# A minibinder against an archaeal HicB antitoxin

The starting design was a helical minibinder of 93 residues, lying across a helix and neighbouring strands of its target, a type II HicB family antitoxin from Nitrososphaerota. All structures and binding effects described here were computed, not measured.

Target: MSEKRDYSILLKKDGTFYVGQCLEIPQARGQGNTKAEAIEDTKKAIKICKSYLESKKKLSSKLVTVSI

Starting design: MIELIALVLEEGLEIKDKTPVKPSILSEAFSELLNAKNEEELENNALTFLPYLVRNFSKESIKKMKEIAEKYVGKPVSKEEIKEIMSEIMKSQ

Here is the predicted structure of the unmutated complex.
């Protein structure tokens, strides 16, 4: 369990199906024949995108924290 | 980037519930990947495409795709070569 976060999903109808897109990770998109299916599919995409980004961070061997 | 793609494909082997993506959406996402203008755009489009890829194909197909990607891990590859590799991966179906 690396992280617990709330994610926001925008739903859009594209023809006969729905597309979801995560606001926090815009590359994470899903699709489905119903809104619920699109949401669930987008959640799966979020997991995959998080895994890629976490692995990228490990490969860089560097973590920088900044405050504004 | 190829190393990260191979890692994502390996994690795709752990997905228990495969929900195939509509062919038009998969094709569109792949086209966006191939049309990326720079390496930043290529990575962003790959992040969009890879979740669709791993959900759409069987574990056996993903293993084959991972093997293709692993042939290029550790090599200096250009943006154009990455697109060619991704095309090879898709043709493995």
């Amino acid at each position: 369990m690396s992280e617990k976060r709330d994610y926001s999903i925008l739903l859009k109808k594209d023809g006969t199906f729905y597309v979801g897109q995560c606001l926090e990770i815009p590359q994470a998109r899903g699709q489905g024949n119903t809104k619920a299916e699109a949401i669930e599919d987008t959640k799966k995409a979020i997991k995959i995108c998080k895994s890629y980004l976490e692995s990228k961070k490990k490969l860089s061997s560097k973590l920088v924290t900044v405050s504004i | 980037m190829i190393e990260l793609i191979a890692l994502v494909l390996e994690e795709g082997l752990e997905i228990k519930d495969k929900t195939p993506v509509k062919p038009s959406i998969l094709s569109e996402a792949f086209s966006e990947l191939l049309n990326a203008k720079n390496e930043e755009e290529l990575e962003n489009n790959a992040l969009t495409f890879l979740p669709y890829l791993v959900r759409n194909f069987s574990k056996e197909s993903i293993k084959k795709m991972k093997e293709i990607a692993e042939k290029y891990v550790g090599k200096p590859v250009s943006k154009e070569e990455i697109k060619e590799i991704m095309s090879e991966i898709m043709k493995s179906q």

Binder L4, V8, I15, L47 and P51 lined the target helix, around I48 and Y52. Binder V21, K22 and I25 covered target F17 and Q31 on the strands. Salt bridges joined binder D17, E32, E43 and R55 to target K44, R29, K56 and D41, respectively. Each candidate was built from and compared with the reference, the best design so far.

## 1. Positions 3 and 11

Swapping E to W at position 3 and E to G at position 11 weakened the modelled interaction. In the binder's first helix, E3 had only grazed target L59, but E11 had hydrogen-bonded to target S51. Glycine cannot make that side-chain bond and may have loosened the helix.

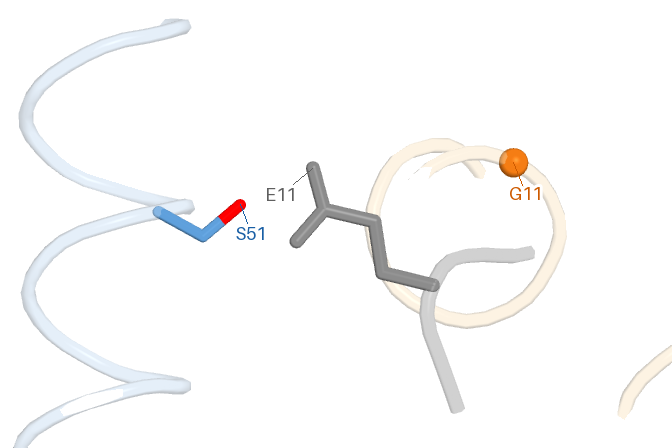
E to G at position 11, overlaid on the reference pose near target S51, with the old side chain gray, the new residue orange and the target blue. In every panel, a dashed line is a polar contact in that particular model; the text counts only contacts that most of the models share.

## 2. Positions 54 and 55

With V to I at position 54 and R to P at position 55, the modelled interface deteriorated sharply. In the third helix, binder V54 had touched target I48, and R55 had paired with target D41. Proline removed the charge and probably distorted the helix.

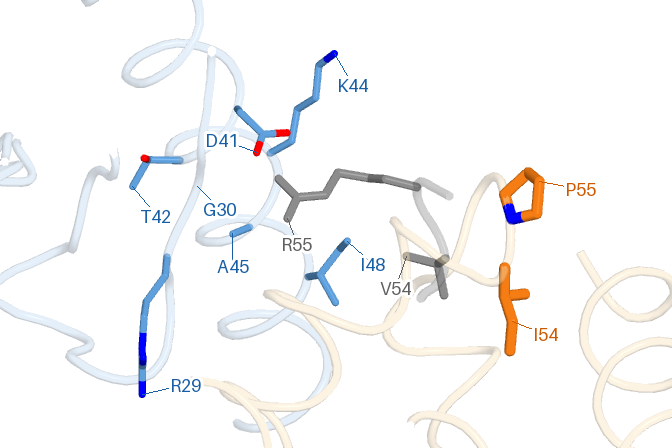
V to I at position 54 and R to P at position 55, overlaid on the reference pose near target D41, K44 and I48.

## 3. Positions 25 and 44

The candidate carrying I to Q at position 25 and N to S at position 44 was predicted to bind worse. Binder I25 had rested against target F17 and Q31, while N44 had hydrogen-bonded to target Q27. No reliable pose emerged, but glutamine may have been too polar, or serine too short.

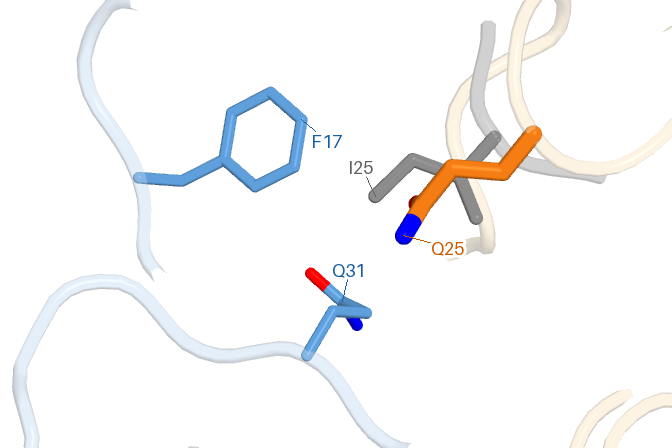
I to Q at position 25, overlaid on the reference pose near target F17 and Q31.

## 4. Positions 51 and 55

Changing P to V at position 51 and R to K at position 55 strengthened the modelled interaction. Valine kept proline's contacts with target A45 and I48, perhaps with less helical strain. Lysine preserved the salt bridge to target D41 and added a hydrogen bond to the backbone of target R29. Either swap could have been responsible, and both entered the reference.

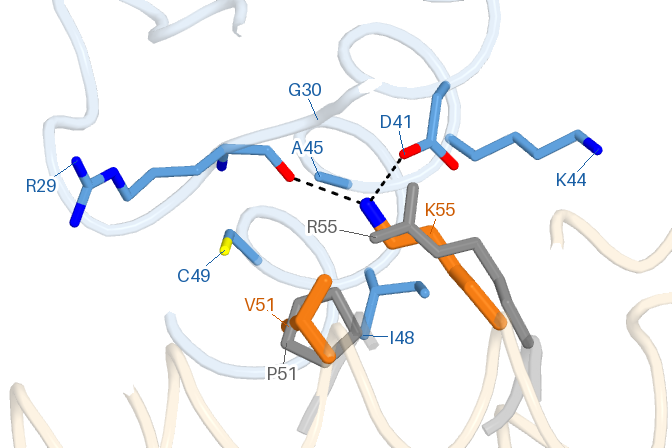
P to V at position 51 and R to K at position 55, with target R29, D41, A45 and I48.

## 5. Positions 22 and 55

Together, K to Y at position 22 and K to H at position 55 were predicted to weaken binding. Tyrosine retained lysine's contacts from the binder loop. Histidine, usually neutral, replaced the salt bridge to target D41 with a hydrogen bond and no longer reached target R29, making it the likelier cause.

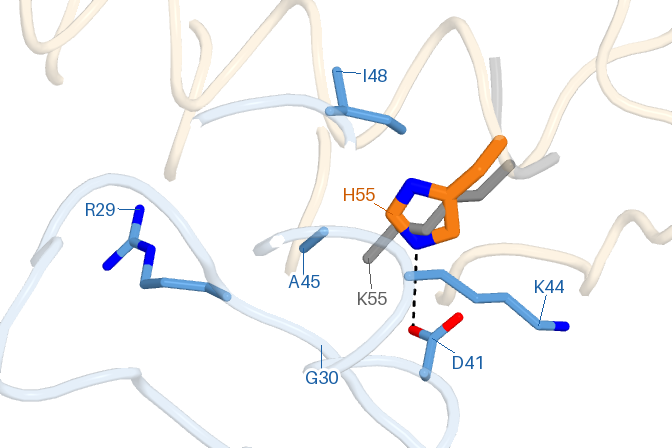
K to H at position 55, with target R29, D41, A45 and I48.

## 6. Positions 21, 22 and 54

Three swaps, V to T at position 21, K to W at position 22 and V to M at position 54, made binding far less likely, by the model. Binder V21 had lain against target Q31, and K22 had engaged target F17, Q31 and N33. Tryptophan may have crowded this patch, though the pose was too uncertain to tell.

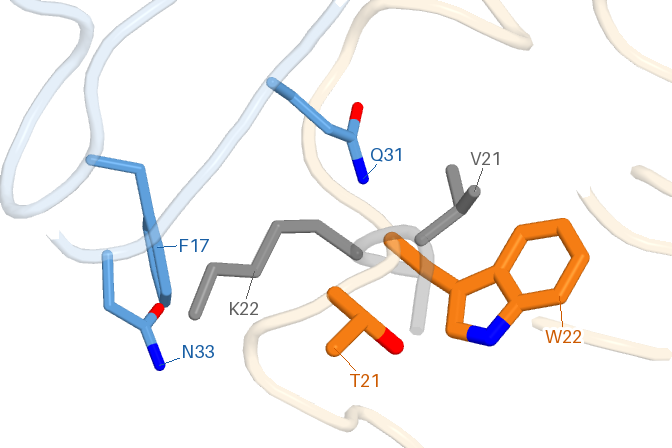
V to T at position 21 and K to W at position 22, beside target F17, Q31 and N33.

## 7. Positions 20 and 55

The swaps P to E at position 20 and K to Y at position 55 left the modelled interaction weaker. Binder E20 kept the loop's backbone hydrogen bond to target Q31. Tyrosine settled against target K44 and I48, apparently a poor exchange for lysine's bonds to target D41 and R29.

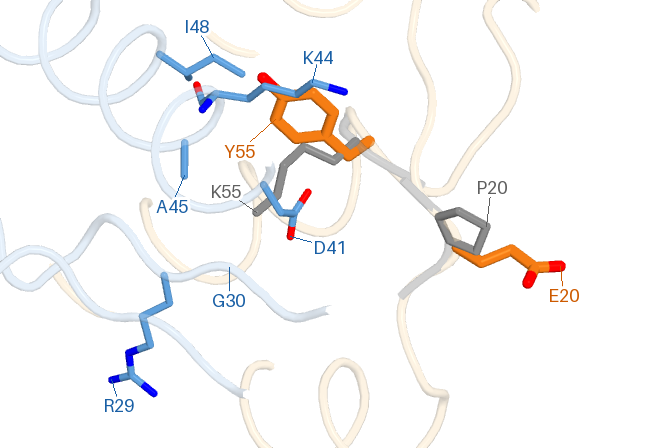
P to E at position 20 and K to Y at position 55, with target R29, D41, K44 and I48.

## 8. Positions 19, 44 and 48

After T to H at position 19, N to Q at position 44 and T to Q at position 48, the modelled interface deteriorated. Both glutamines still bonded to target Q27, but histidine lacked threonine's hydrogen bonds to target D41 and K44. Binder V21 and K22 also lost contacts with the target strands, suggesting a disturbed loop.

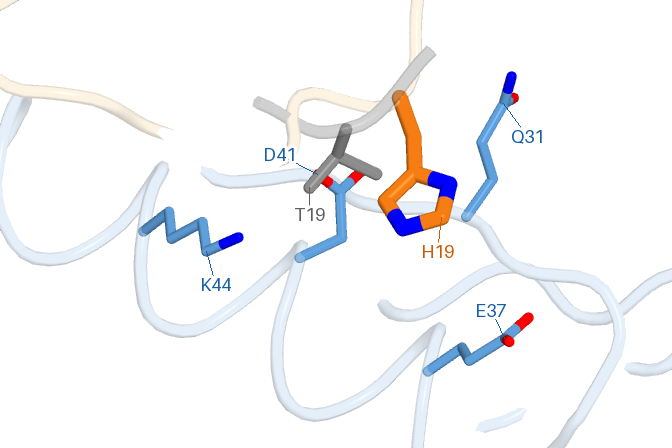
T to H at position 19, among target Q31, D41 and K44.

## 9. Positions 11 and 25

Combining E to Y at position 11 with I to W at position 25 was predicted to weaken binding greatly, and left the pose uncertain. Binder E11 had only brushed target S51 in this reference. Binder I25, in the second helix, had fitted against target F17 and Q31, where tryptophan was perhaps too bulky.

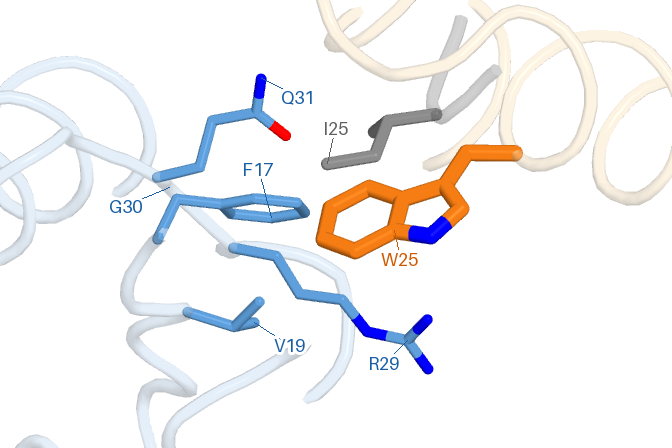
I to W at position 25, facing target F17, V19 and Q31.

## 10. Positions 4, 11 and 25

The candidate with L to V at position 4, E to K at position 11 and I to A at position 25 was predicted to bind worse. Leucine had spanned target Y52, S55, K56 and L59, whereas valine reached only Y52. Alanine lost contact with target F17. Reduced packing probably outweighed lysine's new hydrogen bond to target S51.

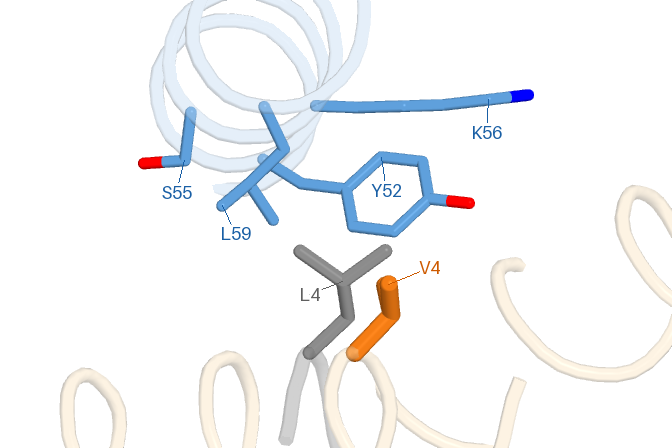
L to V at position 4, with target Y52, S55, K56 and L59.

## 11. Positions 19 and 54

With T to P at position 19 and V to A at position 54, the modelled interface improved, and both swaps were carried forward. Their own contacts did not explain this: proline gave up hydrogen bonds to target D41 and K44, and alanine, like valine, scarcely met target I48. Proline may have stiffened the loop. Elsewhere, binder E11 and K55 gained packing against target I48 and A45, respectively, and binder N56 bonded to target D41.

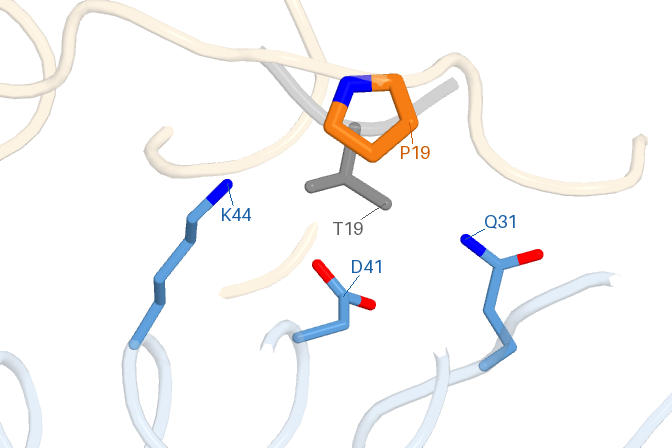
T to P at position 19, near target Q31, D41 and K44.

## 12. Positions 22 and 24

Swapping K to L at position 22 and S to T at position 24 made the modelled interaction much weaker. Leucine still touched target F17, but the hydrogen bonds to target Q31 and N33 disappeared, as did binder Y52's packing against target R29. Position 24 stayed peripheral, so leucine seemed the likelier cause.

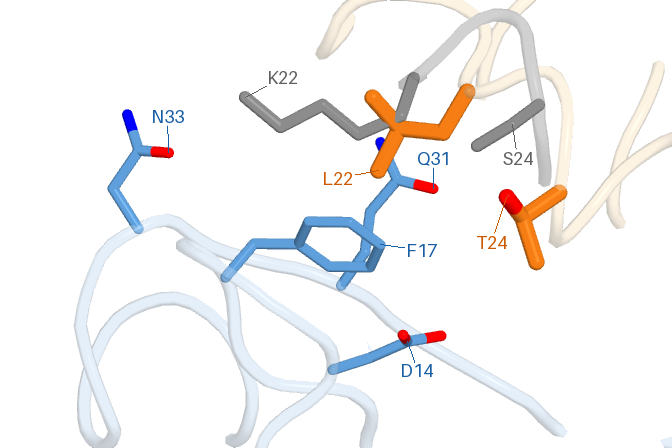
K to L at position 22 and S to T at position 24, with target D14, F17, Q31 and N33.

## 13. Positions 4 and 32

Changing L to F at position 4 and E to R at position 32 made the candidate far less likely to bind, by the model. It could not be placed reliably. Phenylalanine may have fitted leucine's site on the target helix poorly, while arginine would be expected to repel target R29, glutamate's former partner.

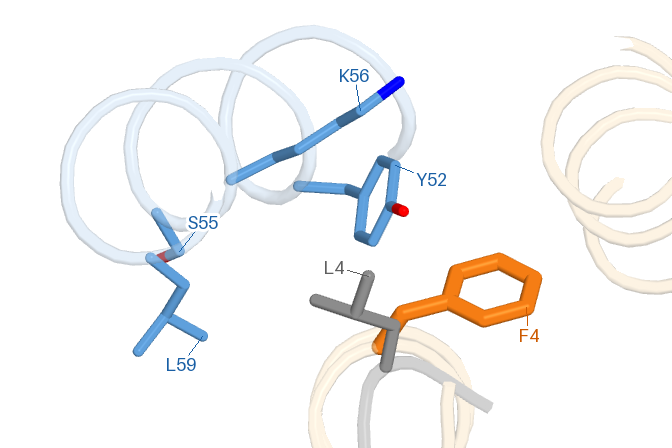
L to F at position 4, beside target Y52, S55, K56 and L59.

## 14. Positions 11, 21 and 52

The combination of E to D at position 11, V to Y at position 21 and Y to A at position 52 was predicted to bind much worse. The original residues had packed against target I48, Q31 and R29, respectively. Without a dependable pose, the effects of two shortened side chains and one enlarged one remained unclear.

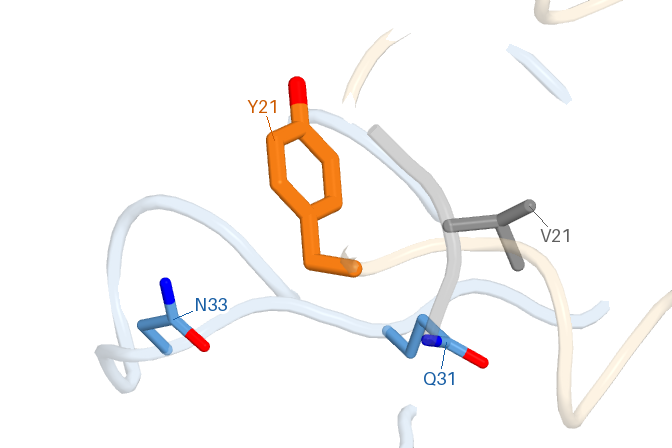
V to Y at position 21, near target Q31 and N33.

## 15. Positions 15 and 54

Following I to V at position 15 and A to D at position 54, the modelled interface deteriorated severely. Valine lost isoleucine's hold on target K44 and I48, while aspartate put a charge against the hydrophobic I48, probably at a cost in desolvation. The binder shifted, and its L4 lost most of its packing.

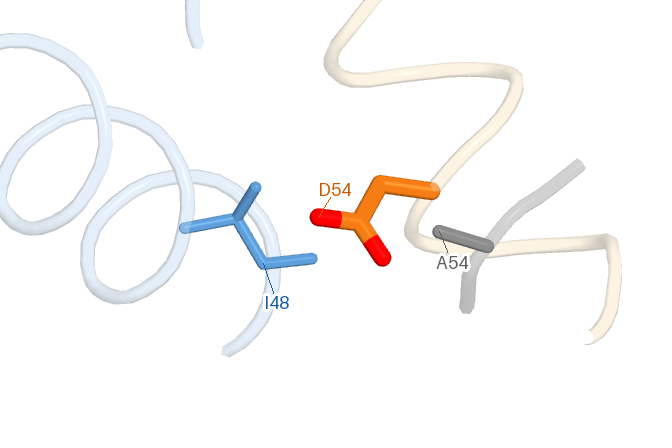
A to D at position 54, beside target I48.

## 16. Positions 21, 22 and 66

Swapping V to I at position 21, K to R at position 22 and K to L at position 66 was predicted to strengthen binding, and all three were kept. Isoleucine stayed against target Q31. Arginine preserved the packing against target F17 and the backbone bond to target Q31, but lost the bond to target N33. Position 66, in the fourth helix, made no lasting target contact before or after. The contacts left the gain unexplained.

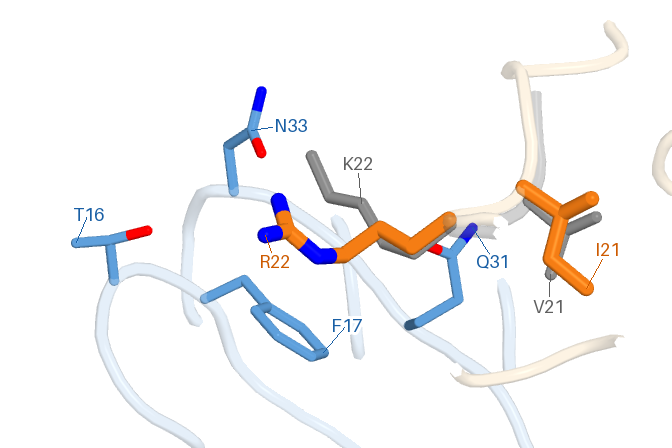
V to I at position 21 and K to R at position 22, with target F17, Q31 and N33.

## What this target wants from a binder

Candidate 16 was the best overall, predicted to bind far better than the start. It combined its own swaps with those of candidates 4 and 11.

Final design: MIELIALVLEEGLEIKDKPPIRPSILSEAFSELLNAKNEEELENNALTFLVYLAKNFSKESIKKMLEIAEKYVGKPVSKEEIKEIMSEIMKSQ

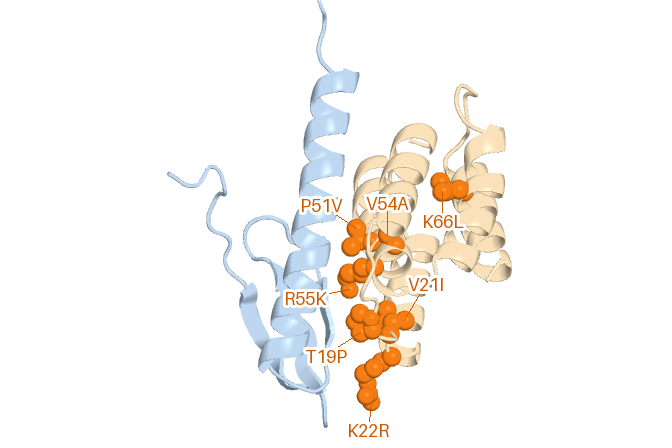
The final complex, with the target pale blue, the binder pale orange and side chains differing from the start as orange spheres.

Because swaps always came in groups, preferences at single positions remained inferences. Along the target helix, the predictions favored aliphatic side chains at binder positions 4, 15 and 51, alongside the unvaried V8 and L47. Over target F17 and Q31, they favored branched hydrophobic residues at binder positions 21 and 25 and a long, basic one at 22. Complementary charges also featured, with binder K55 facing target D41 and binder E32 facing target R29. Proline at loop position 19 and alanine at 54 were favored as a pair.

The predictions disfavored candidates that shortened the hydrophobic anchors, brought aromatic rings to binder positions 4, 21, 22 or 25, removed the positive charge at 55, reversed the charge at 32, or placed an acid at 54 against target I48.